# Reading a minibinder interface on SPT4

A tryptophan on a helix is the most distinctive residue of this site, which also offers an exposed strand edge and several nonpolar side chains. The target is transcription elongation factor SPT4 from Ceraceosorus, and the binder is an 81-residue miniprotein.

Target sequence: MSLKKEGKALRACKGCLFLQKGSEFMAKGCPNCEDVLQMQQSRDAVEDYTTTQFEGGAAIISPRESWVARFMRLDRKIPGMYAMSCSAKLPAEKQAQLDGTA

Starting binder: PRRMIIYAEKNGYIFRFELVIDPEEVDAEELYRSIVRRYRRRVRELGLDPDSPEAVGLPPGEPVEIVKPDPDKPPFPFPPQ

Folding the sequences together gives this model.
């Protein structure tokens, strides 16, 4: 019951700001950060590495040709909906992994 | 439900949409496709083909507010005008 409702709520990935339902993070993981954040089939990872507390949205249509995407560091990410801002942070070690290996 | 400001941008051509959405009900993929359709319609209203190279790099049609707390953030959306 609560998982199904929580699974339908829109969430932002704390690593790349990608927006999708919690259930989609559970099923498919984060399309950009999965190598590091490993959300697929992990309720704990989805809860830890995504948030419902985000502001705004950006529809990134042509990420490689978008200066908005470049400044959001999304120019090498997939097209889709992204949050404009999110105050929640990843654990420092996960953030370092995304920054260093990307 | 709440009011969300959503931006669609392609190479300095920015559209700002104000939508009322329910974060607990909305499907992000459907929202994205709706925004893309709105963006493509707006480009066509300017007399351009949204799939042509000429649509890339058009000057901004309206001021767009980009709110992202990032110390390296450029002066979006007003650097070109």
């Amino acid at each position: 019951m609560s998982l199904k409702k929580e699974g339908k709520a829109l969430r932002a990935c704390k690593g790349c700001l990608f927006l999708q339902k919690g259930s989609e993070f559970m099923a498919k993981g984060c399309p950009n950060c999965e190598d590091v954040l490993q959300m697929q089939q992990s309720r704990d990872a989805v809860e830890d590495y995504t948030t419902t507390q985000f502001e705004g949205g950006a529809a990134i249509i042509s990420p490689r040709e978008s200066w908005v995407a470049r400044f959001m560091r999304l120019d090498r990410k997939i097209p889709g909906m992204y949050a404009m801002s999110c105050s929640a942070k990843l654990p420092a070690e996960k953030q370092a992994q995304l920054d260093g290996t990307a | 439900p709440r009011r969300m400001i959503i931006y669609a941008e392609k190479n300095g051509y920015i559209f700002r949409f104000e939508l009322v959405i329910d974060p607990e009900e909305v499907d992000a993929e459907e929202l994205y496709r709706s925004i893309v359709r709105r963006y493509r319609r707006r480009v066509r209203e300017l007399g351009l083909d949204p799939d042509s190279p000429e649509a890339v790099g058009l000057p901004p049609g309206e001021p767009v507010e980009i709110v992202k707390p990032d110390p390296d953030k450029p002066p979006f959306p007003f650097p070109p005008q």

All structures and outcomes here are computed predictions of the interface, and none was measured in a lab.

At the start, binder Ile5 and Tyr7 pair through their backbones with the target strand at Gly57 and Ala59. The binder's first helix covers target Ala59, Ile61 and Met81, and a loop reaches target Leu10. Edits always refer to the binder, and each variant is compared with the working design, meaning the best so far.

## The loops facing target Trp67 and Leu10

R42Y+D49T+P69L changes a first-helix residue and two loop residues, none in lasting contact with the target. The variant ranks better and becomes the working design. Binder Leu69 now rests against target Trp67, while the other two new side chains make no stable contact. Binder Arg2, Glu9 and Lys10 gain hydrogen bonds, and binder Pro74 leaves target Phe71. Covering the tryptophan ring is a plausible benefit, but this variant alone cannot separate the edits.

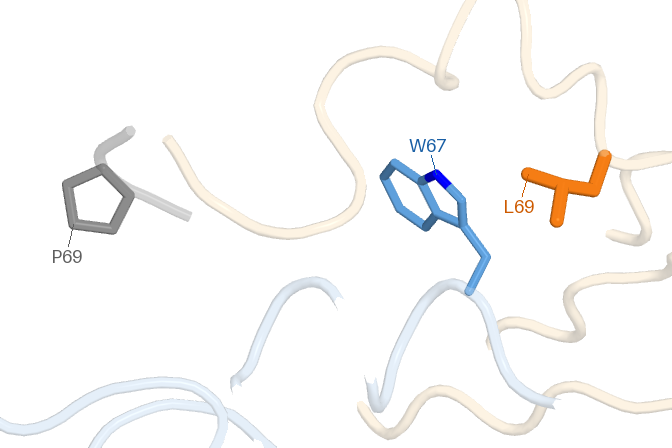
P69L beside target Trp67, with the old binder laid onto the new pose; the old side chain is gray, the new one orange and target residues blue. The close-ups each come from a single predicted structure, whose polar contacts are dashed; the text goes by what most predictions agree on, which may be fewer bonds.

A28L enlarges a first-helix alanine that touches target Leu19. The modelled interface deteriorates. The leucine reaches target Leu10, Leu19 and Met81, and further contacts appear elsewhere, so the contacts do not explain the decline.

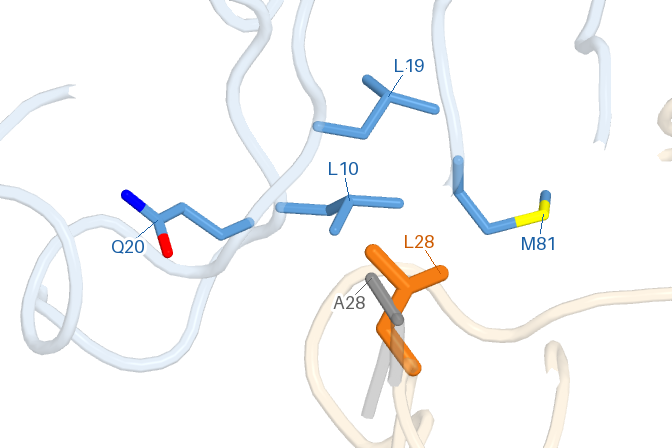
A28L among target Leu10, Leu19, Gln20 and Met81.

P74F replaces a loop proline that only grazes target Trp67. It ranks far worse, even though the phenylalanine lies against that tryptophan. Perhaps proline's restraint on the loop is worth more than an aromatic contact.

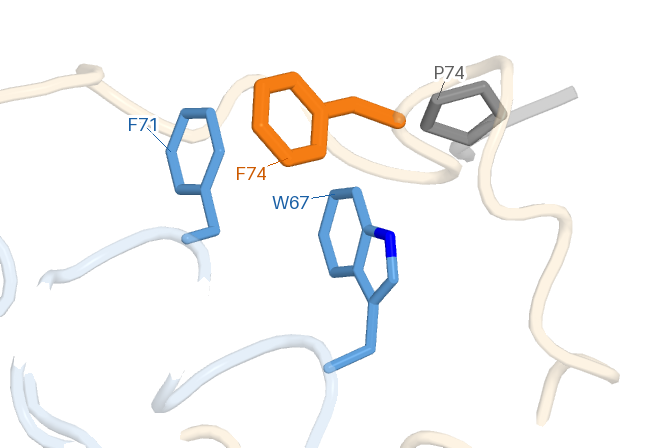
P74F with target Trp67 and Phe71.

P23R alters a loop proline whose backbone hydrogen-bonds to that of target Leu10. This is predicted to be very harmful, and the binder can no longer be placed reliably. Arginine could make the same backbone bond, so the proline may serve to hold the loop in shape.

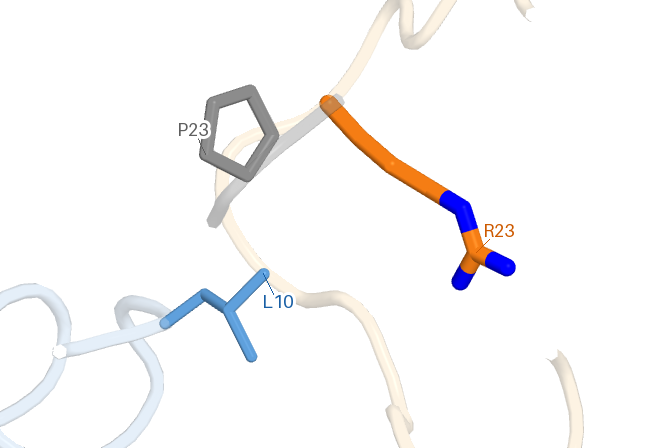
P23R near target Leu10, with the variant laid onto the earlier design's pose.

L69P restores the original proline where leucine lies against target Trp67. The variant ranks far worse, and its binding geometry becomes uncertain. Because binder Tyr42 and Thr49 remain, this isolates the leucine as important to the working design.

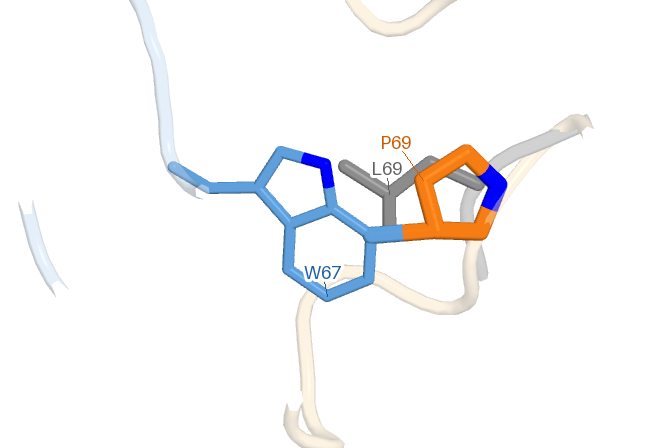
L69P next to target Trp67.

## The first strand, first helix and Trp67 patch

R2A+D27E+Y32F spans three regions. Binder Arg2, on the first strand, touches target Phe54 and hydrogen-bonds to its backbone. Binder Asp27, in a loop, sits near the similarly charged target Glu24. On the helix, binder Tyr32 covers target Ala59, Pro79, Gly80 and Met81 and bonds to the backbone of target Ile60.

Together the edits rank worse. Binder Glu27 gains a salt bridge to target Lys21 but stays near target Glu24. Binder Phe32 packs broadly without the hydroxyl's bond, and binder Ala2 loses contact. Either lost hydrogen bond could contribute.

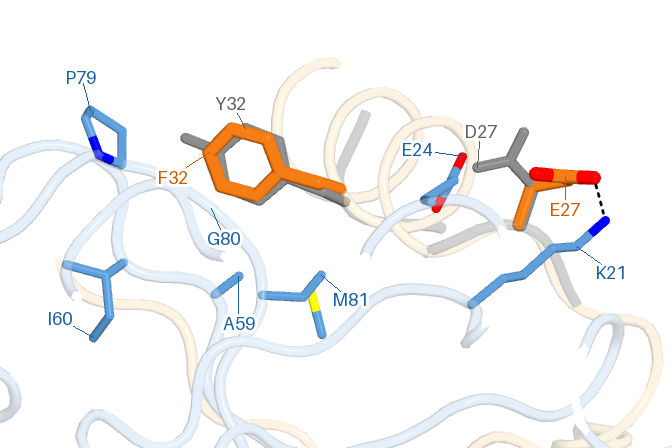
Y32F and D27E with target residues including Lys21, Glu24, Ile60 and Met81.

L69A trims the leucine that meets target Trp67. The edit is predicted to be harmful. Alanine makes no lasting contact, which, together with the proline result, suggests that this position needs enough nonpolar reach to meet the ring.

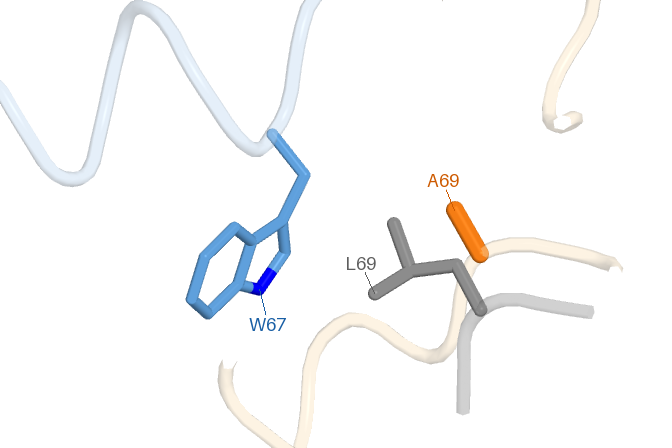
L69A beside target Trp67.

## Around target Ser66 and Val68

E9I+E24N+L31I replaces binder Glu9, a first-strand residue that nestles against target Ser66, Trp67 and Val68, hydrogen-bonding to the serine and to the backbone of the other two. Binder Glu24, in a loop, brushes target Lys5, Lys8 and Ala9, and binder Leu31, on the helix, brushes target Met81. The modelled interface deteriorates sharply, leaving no dependable pose. Losing the Glu9 bonds is a likely cause, though the edits are confounded.

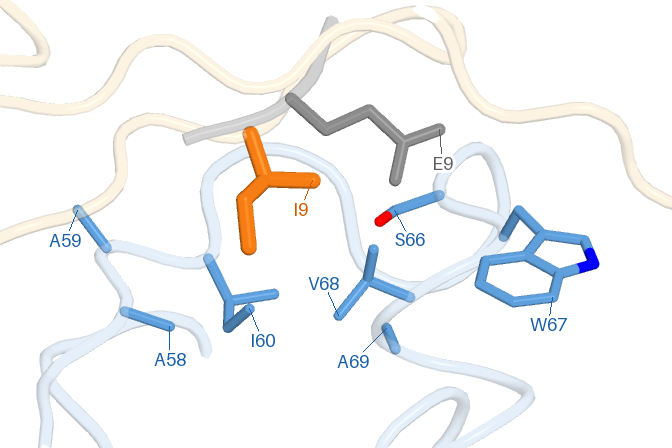
E9I with target residues including Ala59, Ser66, Trp67 and Val68.

E9F changes only that hydrogen-bonding glutamate. It ranks far worse, with the binder's position unresolved. A carboxylate can accept hydrogen bonds from a serine and from backbone amides at the start of a helix. Phenylalanine cannot, which probably explains the loss.

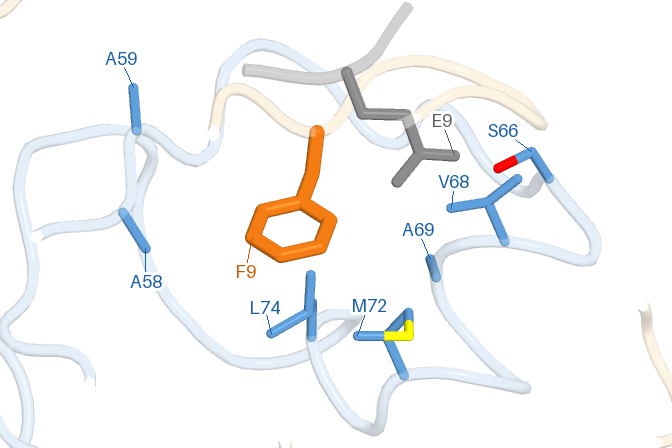
E9F amid target residues including Ser66, Val68, Met72 and Leu74.

## The outer loops

S52A edits a loop serine with no stable target contact. The modelled interface improves, and this variant becomes the working design. The alanine makes no stable contact either. Elsewhere, binder Tyr32 gains target Ile61, while binder Lys10 and Ala28 lose target Ser62 and Leu19, respectively. These shifts offer no clear explanation.

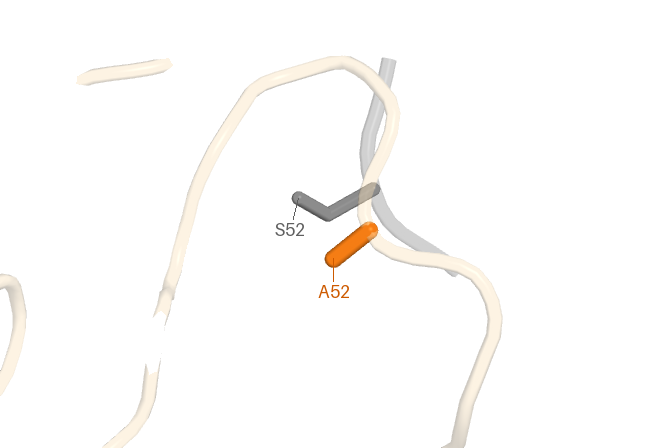
S52A, with no target residue close enough to draw.

E24N removes the charge from binder Glu24, which lightly touches target Lys8 and Ala9. It is predicted to be harmless, but brings no gain and is not kept. Asparagine makes the same faint contacts, suggesting that this edit was not the main problem in the earlier triple variant.

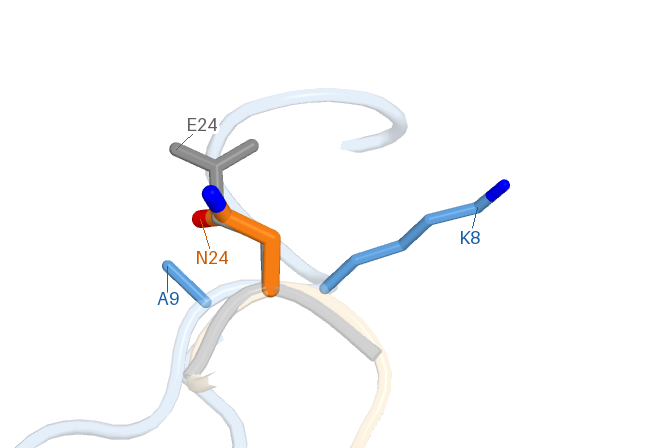
E24N near target Lys8 and Ala9.

P71I swaps a loop proline at the fringe of target Trp67. The result ranks worse. Isoleucine also just skims the ring, so it may sacrifice loop rigidity for nothing in return.

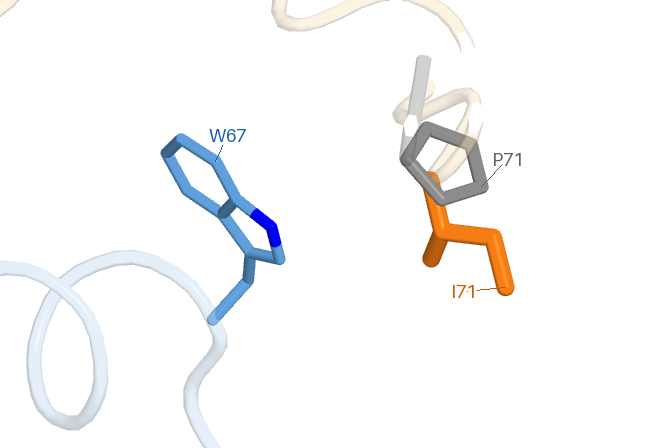
P71I beside target Trp67.

## The helix over target Met81 and the supporting scaffold

Y32K replaces the helix tyrosine that now touches target Ala59, Ile61, Gly80 and Met81 and bonds to the backbone of target Ile60. The edit is predicted to be helpful and joins the working design. Lysine keeps the contacts with target Ile61, Gly80 and Met81, presumably through its hydrocarbon stem, and forms no salt bridge. Binder Ala28 gains target Met81, while binder Tyr39 loses target Ile61. The tyrosine's hydrogen bond appears dispensable, but the source of the gain is unclear.

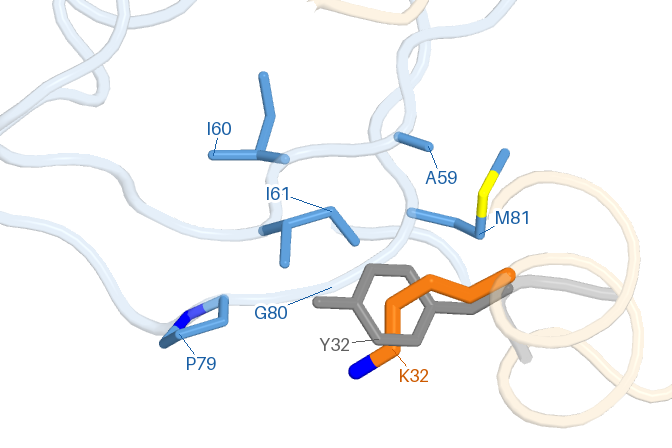
Y32K with target residues including Ile60, Ile61, Gly80 and Met81.

V56P puts proline at a loop position that does not engage the target. The ranking is essentially unchanged, so valine stays. Proline makes no lasting contact either, consistent with a tolerant position.

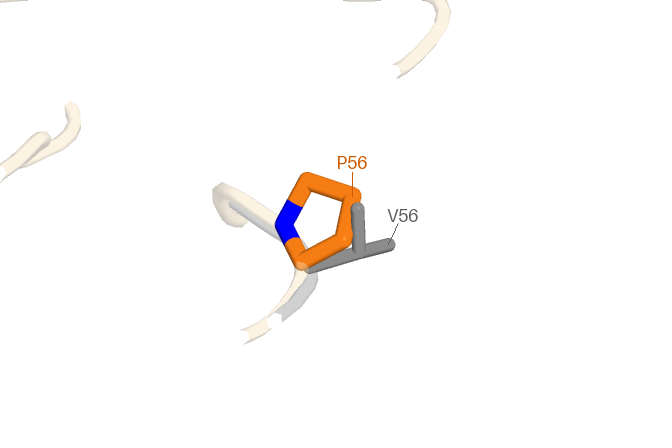
V56P, with no target residue near enough to show.

I14L+V20E+K32L edits two second-strand residues and the helix lysine. Binder Ile14 contacts target Trp67 and Val68, binder Val20 has no steady partner, and binder Lys32 lies on target Ile61, Gly80 and Met81. The variant ranks about the same and is set aside. Binder Leu32 adds target Ala59, binder Leu14 only skims target Val68, and binder Glu20 stays out of contact. Binder Arg2 also loses its bond to target Phe54. Gains and losses may cancel, or each may be small.

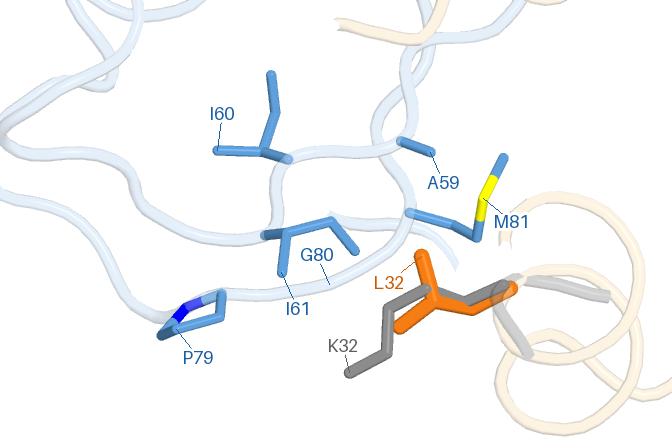
K32L with target residues including Ala59, Ile61, Gly80 and Met81.

## Polar residues around the interface

E9L+E25Q+A28R changes the glutamate bonded to target Ser66, Trp67 and Val68, a loop glutamate salt-bridged to target Lys8, and the alanine against target Met81. The combination is predicted to be very harmful, and no trustworthy pose emerges. This fits the other nonpolar replacements of binder Glu9, although removing the salt bridge or enlarging the alanine could also contribute.

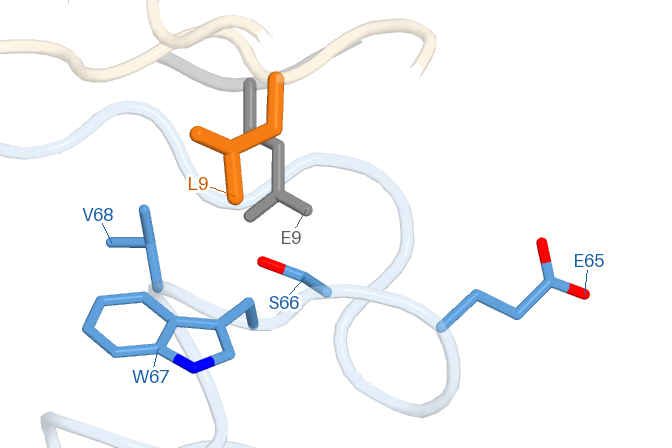
E9L near target Glu65, Ser66, Trp67 and Val68, with the variant laid onto the earlier design's pose.

R2S shortens the arginine that bonds to the backbone of target Phe54. It ranks far worse, and the binder's placement becomes uncertain. Arginine's length or charge may matter, as the earlier alanine-containing variant also hints. The bond alone is an incomplete explanation, since I14L+V20E+K32L loses it without a net penalty.

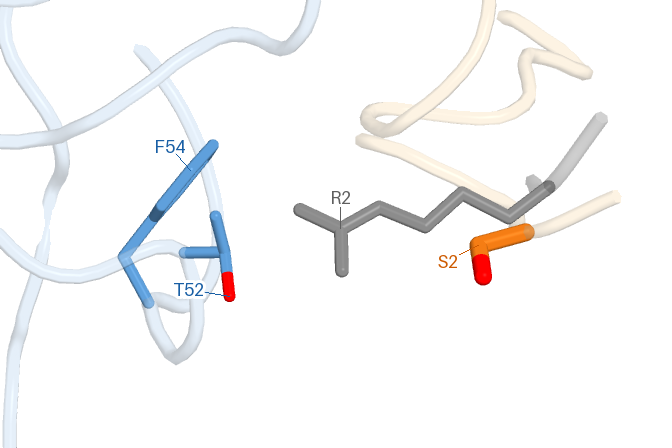
R2S with target Thr52 and Phe54.

E29M replaces a first-helix glutamate that scarcely reaches target Gly80. The modelled interface deteriorates greatly. Methionine finds no stable partner, and binder Ala28 loses target Met81. An indirect effect on the helix is possible, but these small changes do not explain so large a drop.

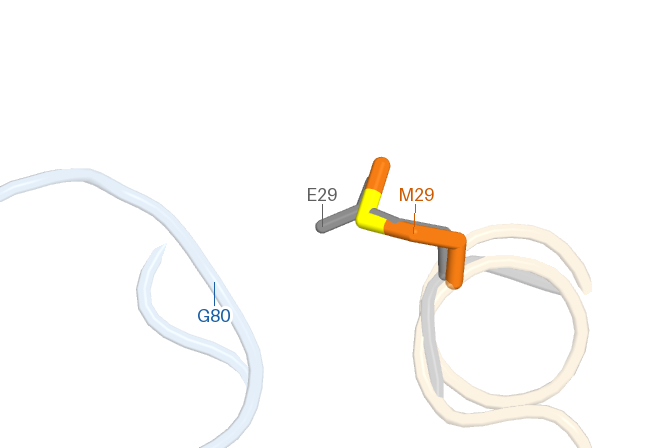
E29M near target Gly80.

## The whole interface

The best design carries Y32K+R42Y+D49T+S52A+P69L. It ranks far better than the start, and its interface is predicted with confidence.

Final binder: PRRMIIYAEKNGYIFRFELVIDPEEVDAEELKRSIVRRYRRYVRELGLTPDAPEAVGLPPGEPVEIVKLDPDKPPFPFPPQ

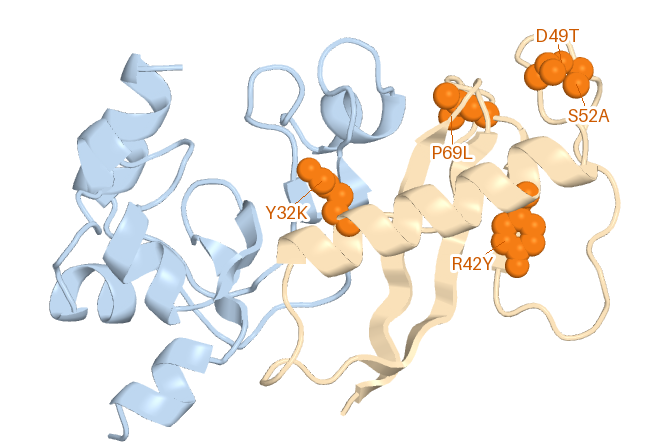
The final complex, with the target pale blue, the binder pale orange and side chains that differ from the start as orange spheres.

The predictions favor a binder that keeps its backbone pairing with target Gly57, Ala59 and Leu10 and surrounds target Trp67 with nonpolar groups. Leucine at binder position 69 is preferred over alanine or proline, and binder Ile14 and Phe78 share that patch in the final model. Beside it, binder position 9 favors glutamate, which hydrogen-bonds to target Ser66 and the adjoining backbone.

Elsewhere on the binder, the predictions favor arginine at 2, a small residue at 28, glutamate at 29 and alanine at 52. Position 32 suits lysine lying across target Ile61, Gly80 and Met81, and leucine may be tolerated there.

The edits to avoid are nonpolar replacements of binder Glu9 and substitutions of binder Pro23, Pro71 or Pro74. Extra contact is a poor guide by itself, since A28L and P74F both touch more of the target and both rank worse.